Designing a nanobody against (R)-2-hydroxyglutarate dehydrogenase

Our target is (R)-2-hydroxyglutarate dehydrogenase, or hgdH, from Acidaminococcus fermentans. The site we are looking at consists mostly of loops, with a few helix and strand residues, and it mixes charged and hydrophobic side chains.

Here is the target sequence: MKVLCYGVRDVELPIFEACNKEFGYDIKCVPDYLNTKETAEMAAGFDAVILRGNCFANKQNLDIYKKLGVKYILTRTAGTDHIDKEYAKELGFPMAFVPRYSPNAIAELAVTQAMMLLRHTAYTTSRTAKKNFKVDAFMFSKEVRNCTVGVVGLGRIGRVAAQIFHGMGATVIGEDVFEIKGIEDYCTQVSLDEVLEKSDIITIHAPYIKENGAVVTRDFLKKMKDGAILVNCARGQLVDTEAVIEAVESGKLGGYGCDVLDGEASVFGKDLEGQKLENPLFEKLVDLYPRVLITPHLGSYTDEAVKNMVEVSYQNLKDLAETGDCPNKIK

And here is our starting binder, a nanobody of 121 residues: QLQLVESGGGLVQPGGSLRLSCAASGFTFSSYAMAWVRQPHGKGLEYIATISYSGSTTYYSDSVKGRFTISRDNAKNTLYLQMNSLKPEDTAMYYCARTIYTDEGIRYDYKGQGTQVTVSS

Every structure and outcome you will meet is computed rather than measured. Residues are numbered sequentially along each chain, without an antibody numbering scheme. At each step, a script makes substitutions in the best design so far, which we call the baseline.

1. We begin with A33I/Y101I/E104M. The starting design has no reliable placement on the target, so we cannot say what the old residues touch. The variant underperforms in silico. Three more hydrophobic side chains still leave the binder without a settled position, and there are no contacts to explain the decline. We keep the starting design.

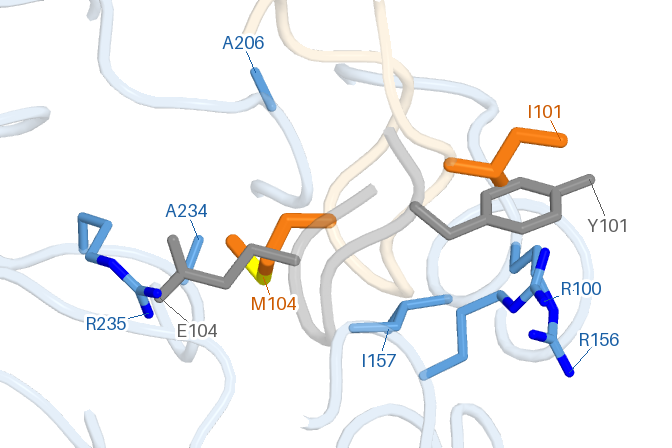
Y101I and E104M, with the old binder overlaid on the new pose, old side chains in gray, new ones in orange, and target residues including Arg100, Arg156 and Arg235 in blue. Here and below, any dashes link polar atoms that lie close in one sampled model; the text follows the consensus of the predictions, so the two can differ.

2. Next comes T102E/E104S/I106K/R107T, all in the binder's third hypervariable loop, CDR3, and again with no known contacts to start from. This set is predicted to be advantageous and becomes the baseline. The binder now has a defined position, yet none of the new residues holds a lasting contact with the target. They may act through the shape of the loop, and we cannot separate their contributions.

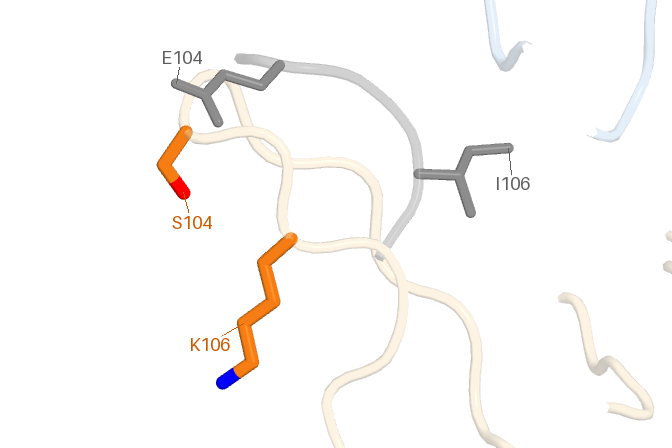
I106K and E104S, with the old binder overlaid on the new pose and no target residue near enough to draw.

3. Now consider T99D/E102V/K106R. Binder Thr99 grazes target Phe178, while Glu102 and Lys106 have no regular partner. The variant underperforms badly in silico, and we set it aside. It can no longer be placed reliably. Putting a charge beside an aromatic ring could be costly, but either of the other substitutions might be responsible.

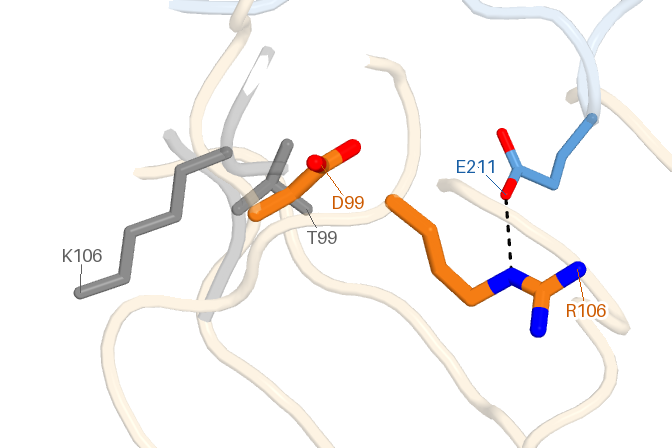
K106R and T99D with target Glu211, the old binder overlaid on the new pose.

4. In Y101F/E102V/K106Y, the only old residue engaging the target is Tyr101, which rests against target Val177, Phe178, Pro207 and Ile209. The combination is predicted to be severely damaging, so the baseline stays. Again the binder's position becomes uncertain. Notice that E102V is shared with the previous step, which makes it a suspect without proving anything.

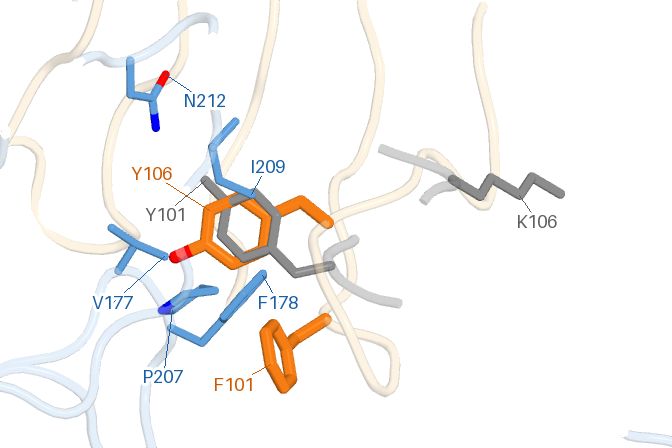
Y101F and K106Y with target Val177, Phe178, Pro207 and Ile209.

5. With T57R/Y101R, we replace that same Tyr101, along with Thr57, which only brushes target Glu175 and Leu192. The pair is predicted to be tolerated, with no clear gain, and is not kept. Arg57 forms a salt bridge with target Glu175 and lies against Leu192; Arg101 pairs with target Asp176 and lies against Phe178. Small contacts appear elsewhere, but binder Tyr47 loses its hydrogen bond to target Asn212. Gains and losses may be cancelling.

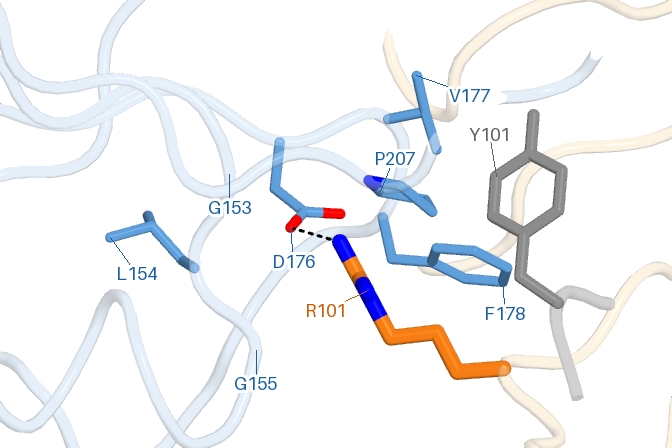
Y101R among target residues including Gly155, Asp176 and Phe178.

6. Now take T57R/Y59F/Y101R, the same pair plus a substitution at Tyr59, which sits against target Asn212. This variant outperforms the baseline by a wide margin in silico, and all three substitutions go forward. The arginines make the same salt bridges, while Phe59 touches target Val177 as well as Asn212. The only difference from step 5 is one hydroxyl group, so Y59F makes the difference when the arginines are present. Plausibly, a ring without that hydroxyl settles more easily beside the valine.

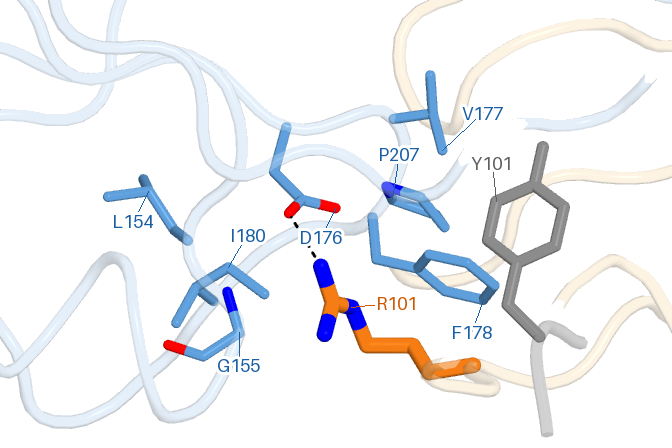
Y101R with target Asp176, Val177, Phe178 and their neighbors.

7. E102T/S104Y/K106W alters three CDR3 residues that have no persistent target contacts. The result is level with the baseline in silico, and we do not adopt it. Tyr104 reaches target Ala78 and Gly79, and Trp106 covers target Val177, Phe178 and Ile209. Binder Asp103 also pairs with target Arg156, while binder Ala33 leaves Val177. So added contact does not automatically improve a prediction.

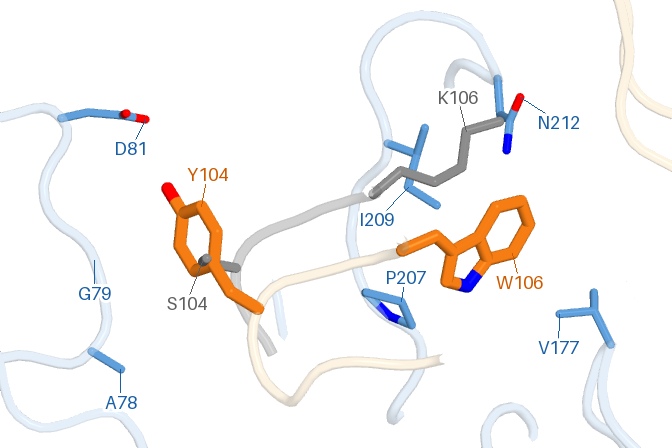
S104Y and K106W with target residues including Ala78, Gly79, Val177 and Ile209.

8. We turn to F59Y/R101Y/E102V. Phe59 touches target Val177 and Asn212, Arg101 engages target Asp176 and Phe178, and Glu102 has no steady partner. In silico, the variant underperforms by a long way and is dropped. No dependable placement remains. Restoring the hydroxyl at 59 may contribute, but both tyrosines were present in an earlier, well-placed baseline, so suspicion again falls on Val102.

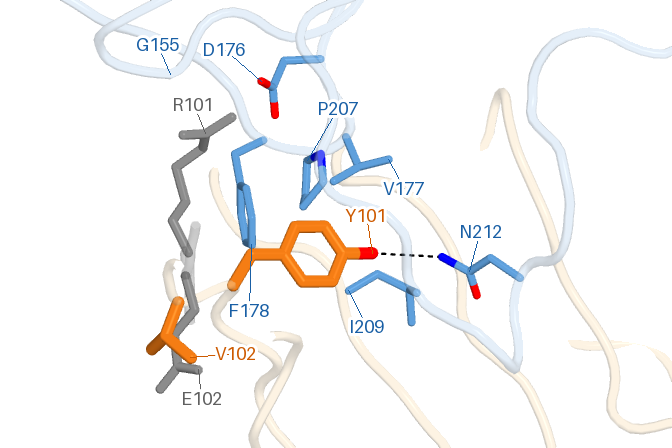
R101Y and E102V with target residues including Gly155, Asp176 and Phe178.

9. R101Y/E102T/K106I replaces the arginine paired with target Asp176, plus two residues without regular contacts. These substitutions are predicted to be tolerated, leaving the baseline in place. Tyr101 hydrogen-bonds to Asp176 and lies against target Phe178 and Pro207. Ile106 meets target Phe178 and Ile209, and binder Asp103 picks up target Pro99 and Arg100. In this company, tyrosine seems able to do arginine's job, offering a polar tip to the acid and a broad surface to the ring.

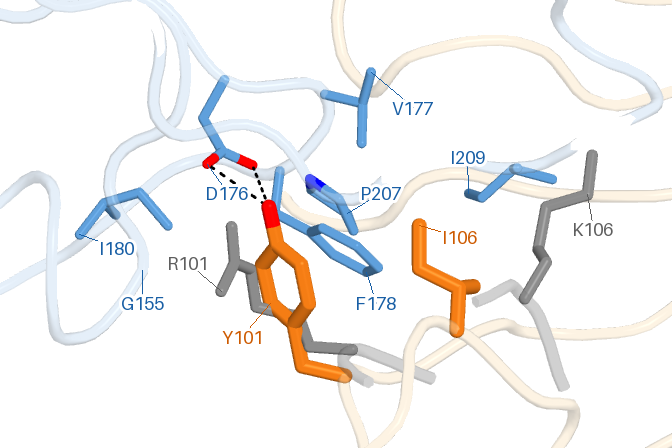
R101Y and K106I with target Asp176, Phe178, Pro207 and Ile209.

10. Here is a single substitution, R57F, in the CDR2 region. Arg57 has a salt bridge to target Glu175 and leans on Leu192. The swap is predicted to be highly damaging, and arginine stays. With phenylalanine, the binder has no well-defined position. A ring might suit the leucine, but it cannot pair with the glutamate, so the likely problem is lost charge, perhaps with a poorer shape.

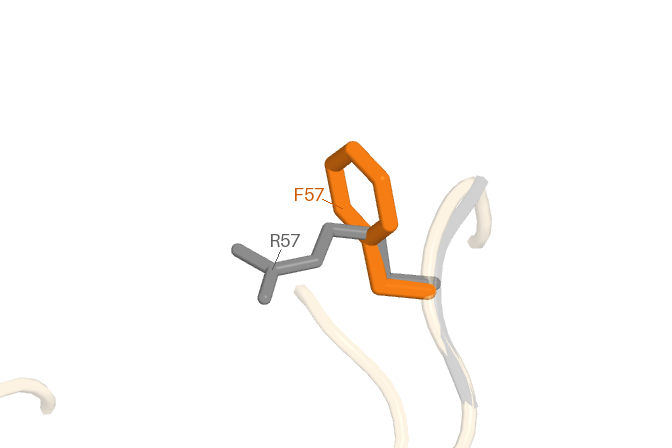
R57F, with the old binder overlaid on the new pose and no target residue within drawing range.

11. In F59W/D103P/S104E, Phe59 starts against target Val177 and Asn212, while Asp103 and Ser104 make no lasting contact. The variant outperforms the baseline in silico and replaces it. Trp59 keeps both partners, Pro103 has none, and Glu104 just skims target Phe97. The larger ring may cover its patch better, or proline may stiffen CDR3; this step cannot tell us which substitution matters.

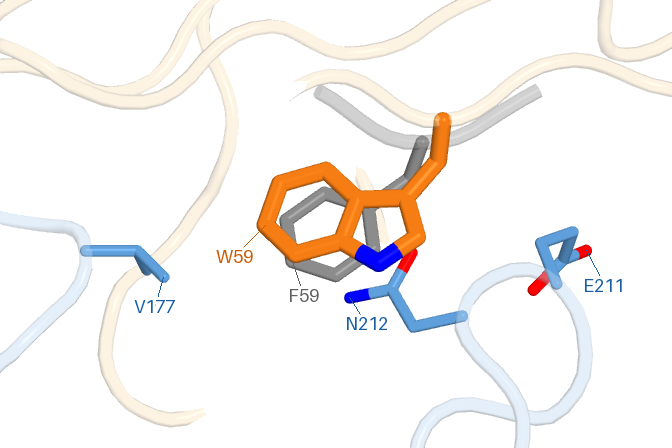
F59W beside target Val177, Glu211 and Asn212.

12. Now we see E102T alone. In this baseline, Glu102 lightly touches target Gly155 and Arg156. The substitution is predicted to be damaging, so we retain glutamate. Thr102 loses those contacts, although binder Arg101 and Pro103 gain some packing. A loose attraction to Arg156 may be what is lost, which would fit threonine being tolerated in combinations where Glu102 had no such contact.

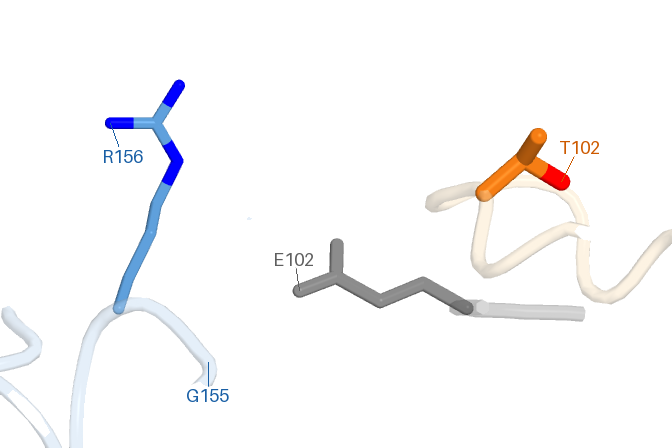
E102T with target Gly155 and Arg156.

13. T28D/K106Y changes one residue in CDR1 and one in CDR3, neither in regular contact with the target. It slightly outperforms the baseline in silico, and we carry both forward. Asp28 forms a salt bridge with target Lys181, but also approaches the like charge of Glu179. Tyr106 spreads over target Val177, Phe178, Pro207 and Ile209. Either could supply the gain, and repulsion may limit it. Evidently Tyr106, also present in step 4, can be accommodated here.

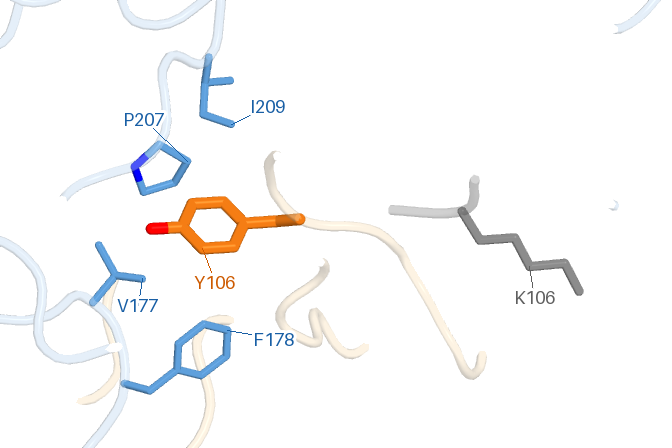
K106Y with target Val177, Phe178, Pro207 and Ile209, the old binder overlaid on the new pose.

14. With Y47W/T50S/K76S we move toward the framework. Tyr47 rests on target Glu211, and the other two have no steady contacts. The set is predicted to be neutral and is not kept. Trp47 still meets Glu211, and neither serine engages the target. Binder Tyr32 loses target Phe178, and binder Glu104 loses the contacts it has in this baseline with target Ala78 and Arg235, suggesting that these are dispensable.

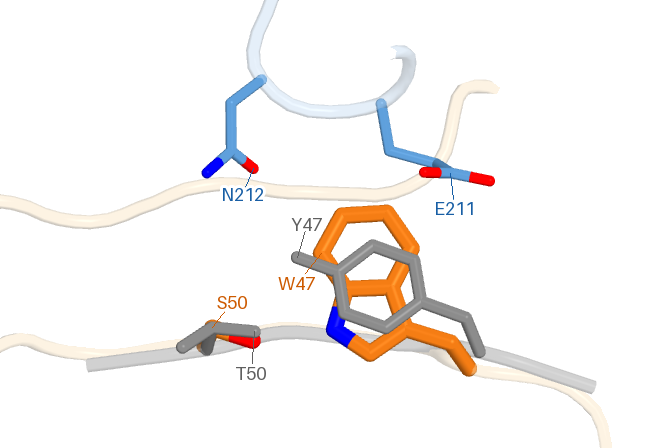
Y47W and T50S with target Glu211 and Asn212.

15. Next is T99V/E102T. Thr99 now lies against target Phe178, while Glu102 is again without a stable partner. In silico the variant roughly matches the baseline, which we retain. Valine, close to threonine in shape, keeps the Phe178 contact, so the hydroxyl seems unnecessary. Thr102 finds no partner, and binder Glu104 again lets go of target Ala78 and Arg235.

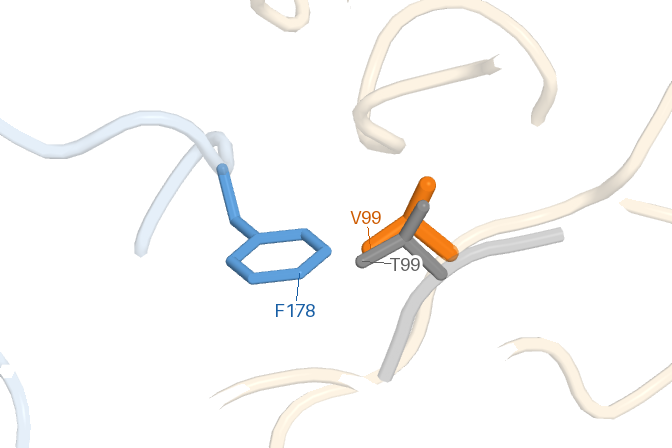
T99V beside target Phe178.

16. L45P/T99M combines a framework leucine that does not engage the target with that same threonine against Phe178. The pair is predicted to be tolerated, and the baseline stands. Pro45 makes no contact, and Met99 still meets the target ring. The longer side chain apparently finds nothing extra to hold.

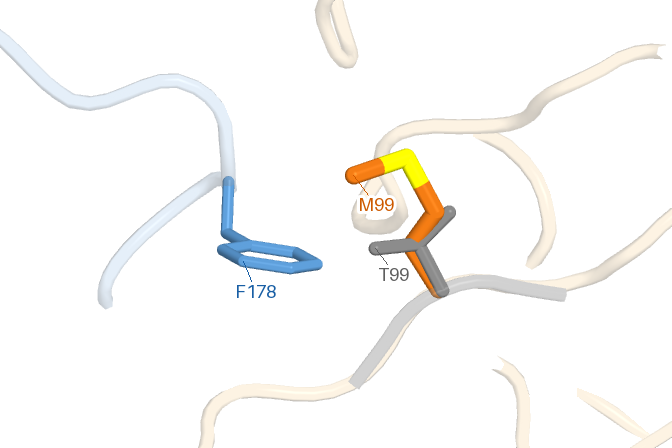
T99M beside target Phe178.

17. S61A removes a hydroxyl from a framework residue with no persistent target contact. The prediction is essentially unchanged, and serine stays. Ala61 does not engage the target either, which probably explains the indifference. Binder Tyr32 and Arg101 lose contact with target Phe178 and Gly155, respectively, at no evident cost.

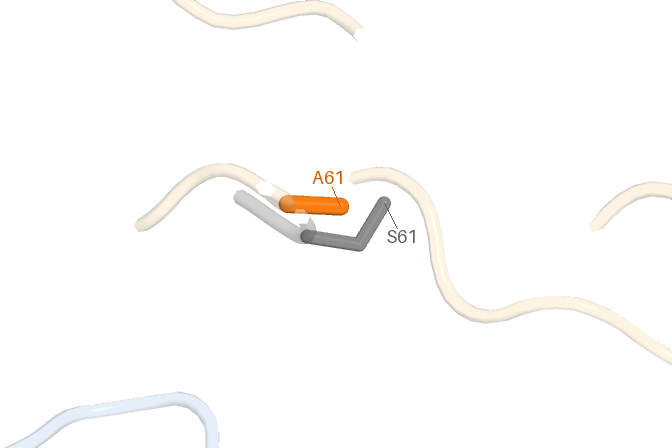
S61A, with no target residue near enough to draw.

18. V5Q/Y47W/A49S alters three framework positions, of which only Tyr47 touches the target, at Glu211. The variant performs about as well as the baseline in silico and is not adopted. Trp47 preserves that contact, and Gln5 and Ser49 add none. As in step 14, either aromatic ring seems to serve at 47.

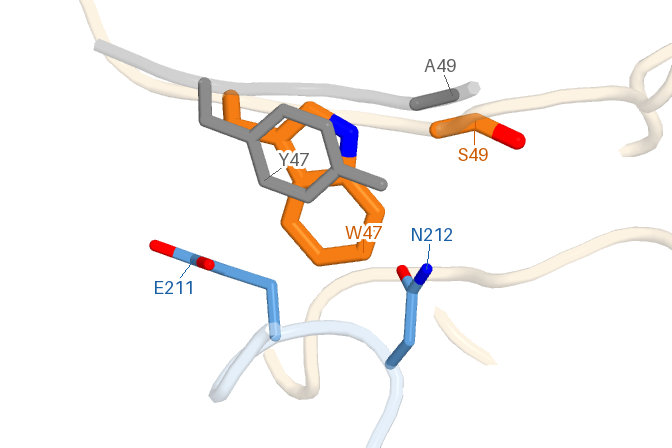
Y47W and A49S with target Glu211 and Asn212.

Our best design is therefore the one from step 13. It carries T28D/T57R/Y59W/Y101R/T102E/D103P/I106Y/R107T, with position 104 back at its original glutamate. It far outperforms the start in silico, and its interface is predicted with confidence.

Here is its sequence: QLQLVESGGGLVQPGGSLRLSCAASGFDFSSYAMAWVRQPHGKGLEYIATISYSGSRTWYSDSVKGRFTISRDNAKNTLYLQMNSLKPEDTAMYYCARTIREPEGYTYDYKGQGTQVTVSS

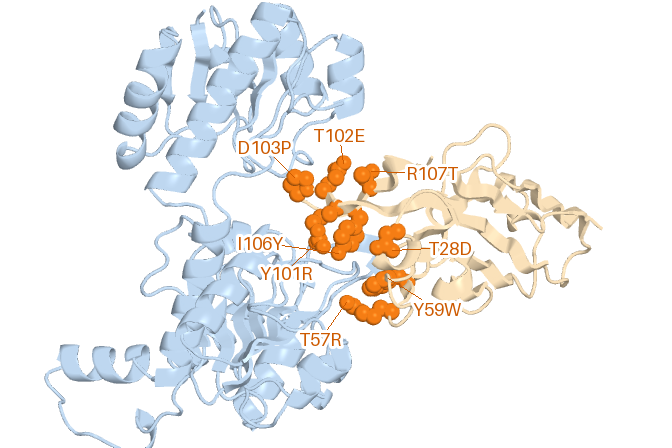
The whole final complex, with the target in pale blue, the binder in pale orange and side chains that differ from the start as orange spheres.

So what does this target want? The predictions favor a binder that surrounds target Val177 and Phe178 with hydrophobic surface and answers the neighboring acids with positive charge. Binder Arg57, paired with target Glu175, has the most direct support. At binder position 101, arginine reaches target Asp176 while lying against Phe178, and tyrosine can stand in for it in one combination. At 59, the predictions favor phenylalanine or tryptophan over tyrosine. The unchanged binder residues Ser31 and Tyr53 add backbone hydrogen bonds to target Glu179 and Val177, respectively.

Binder Tyr106 on the hydrophobic patch and Asp28 near target Lys181 bring a slight predicted benefit as a pair, while Pro103 and Glu104 are supported only together with Trp59. Position 99 accepts threonine, valine or methionine, and the framework substitutions make little difference.

As for what to avoid, the predictions argue against trading Arg57 for phenylalanine and, less certainly, against aspartate at 99. They also favor keeping binder Glu102, however little it touches: threonine alone underperforms there, and every combination containing valine at that position loses its defined place on the target.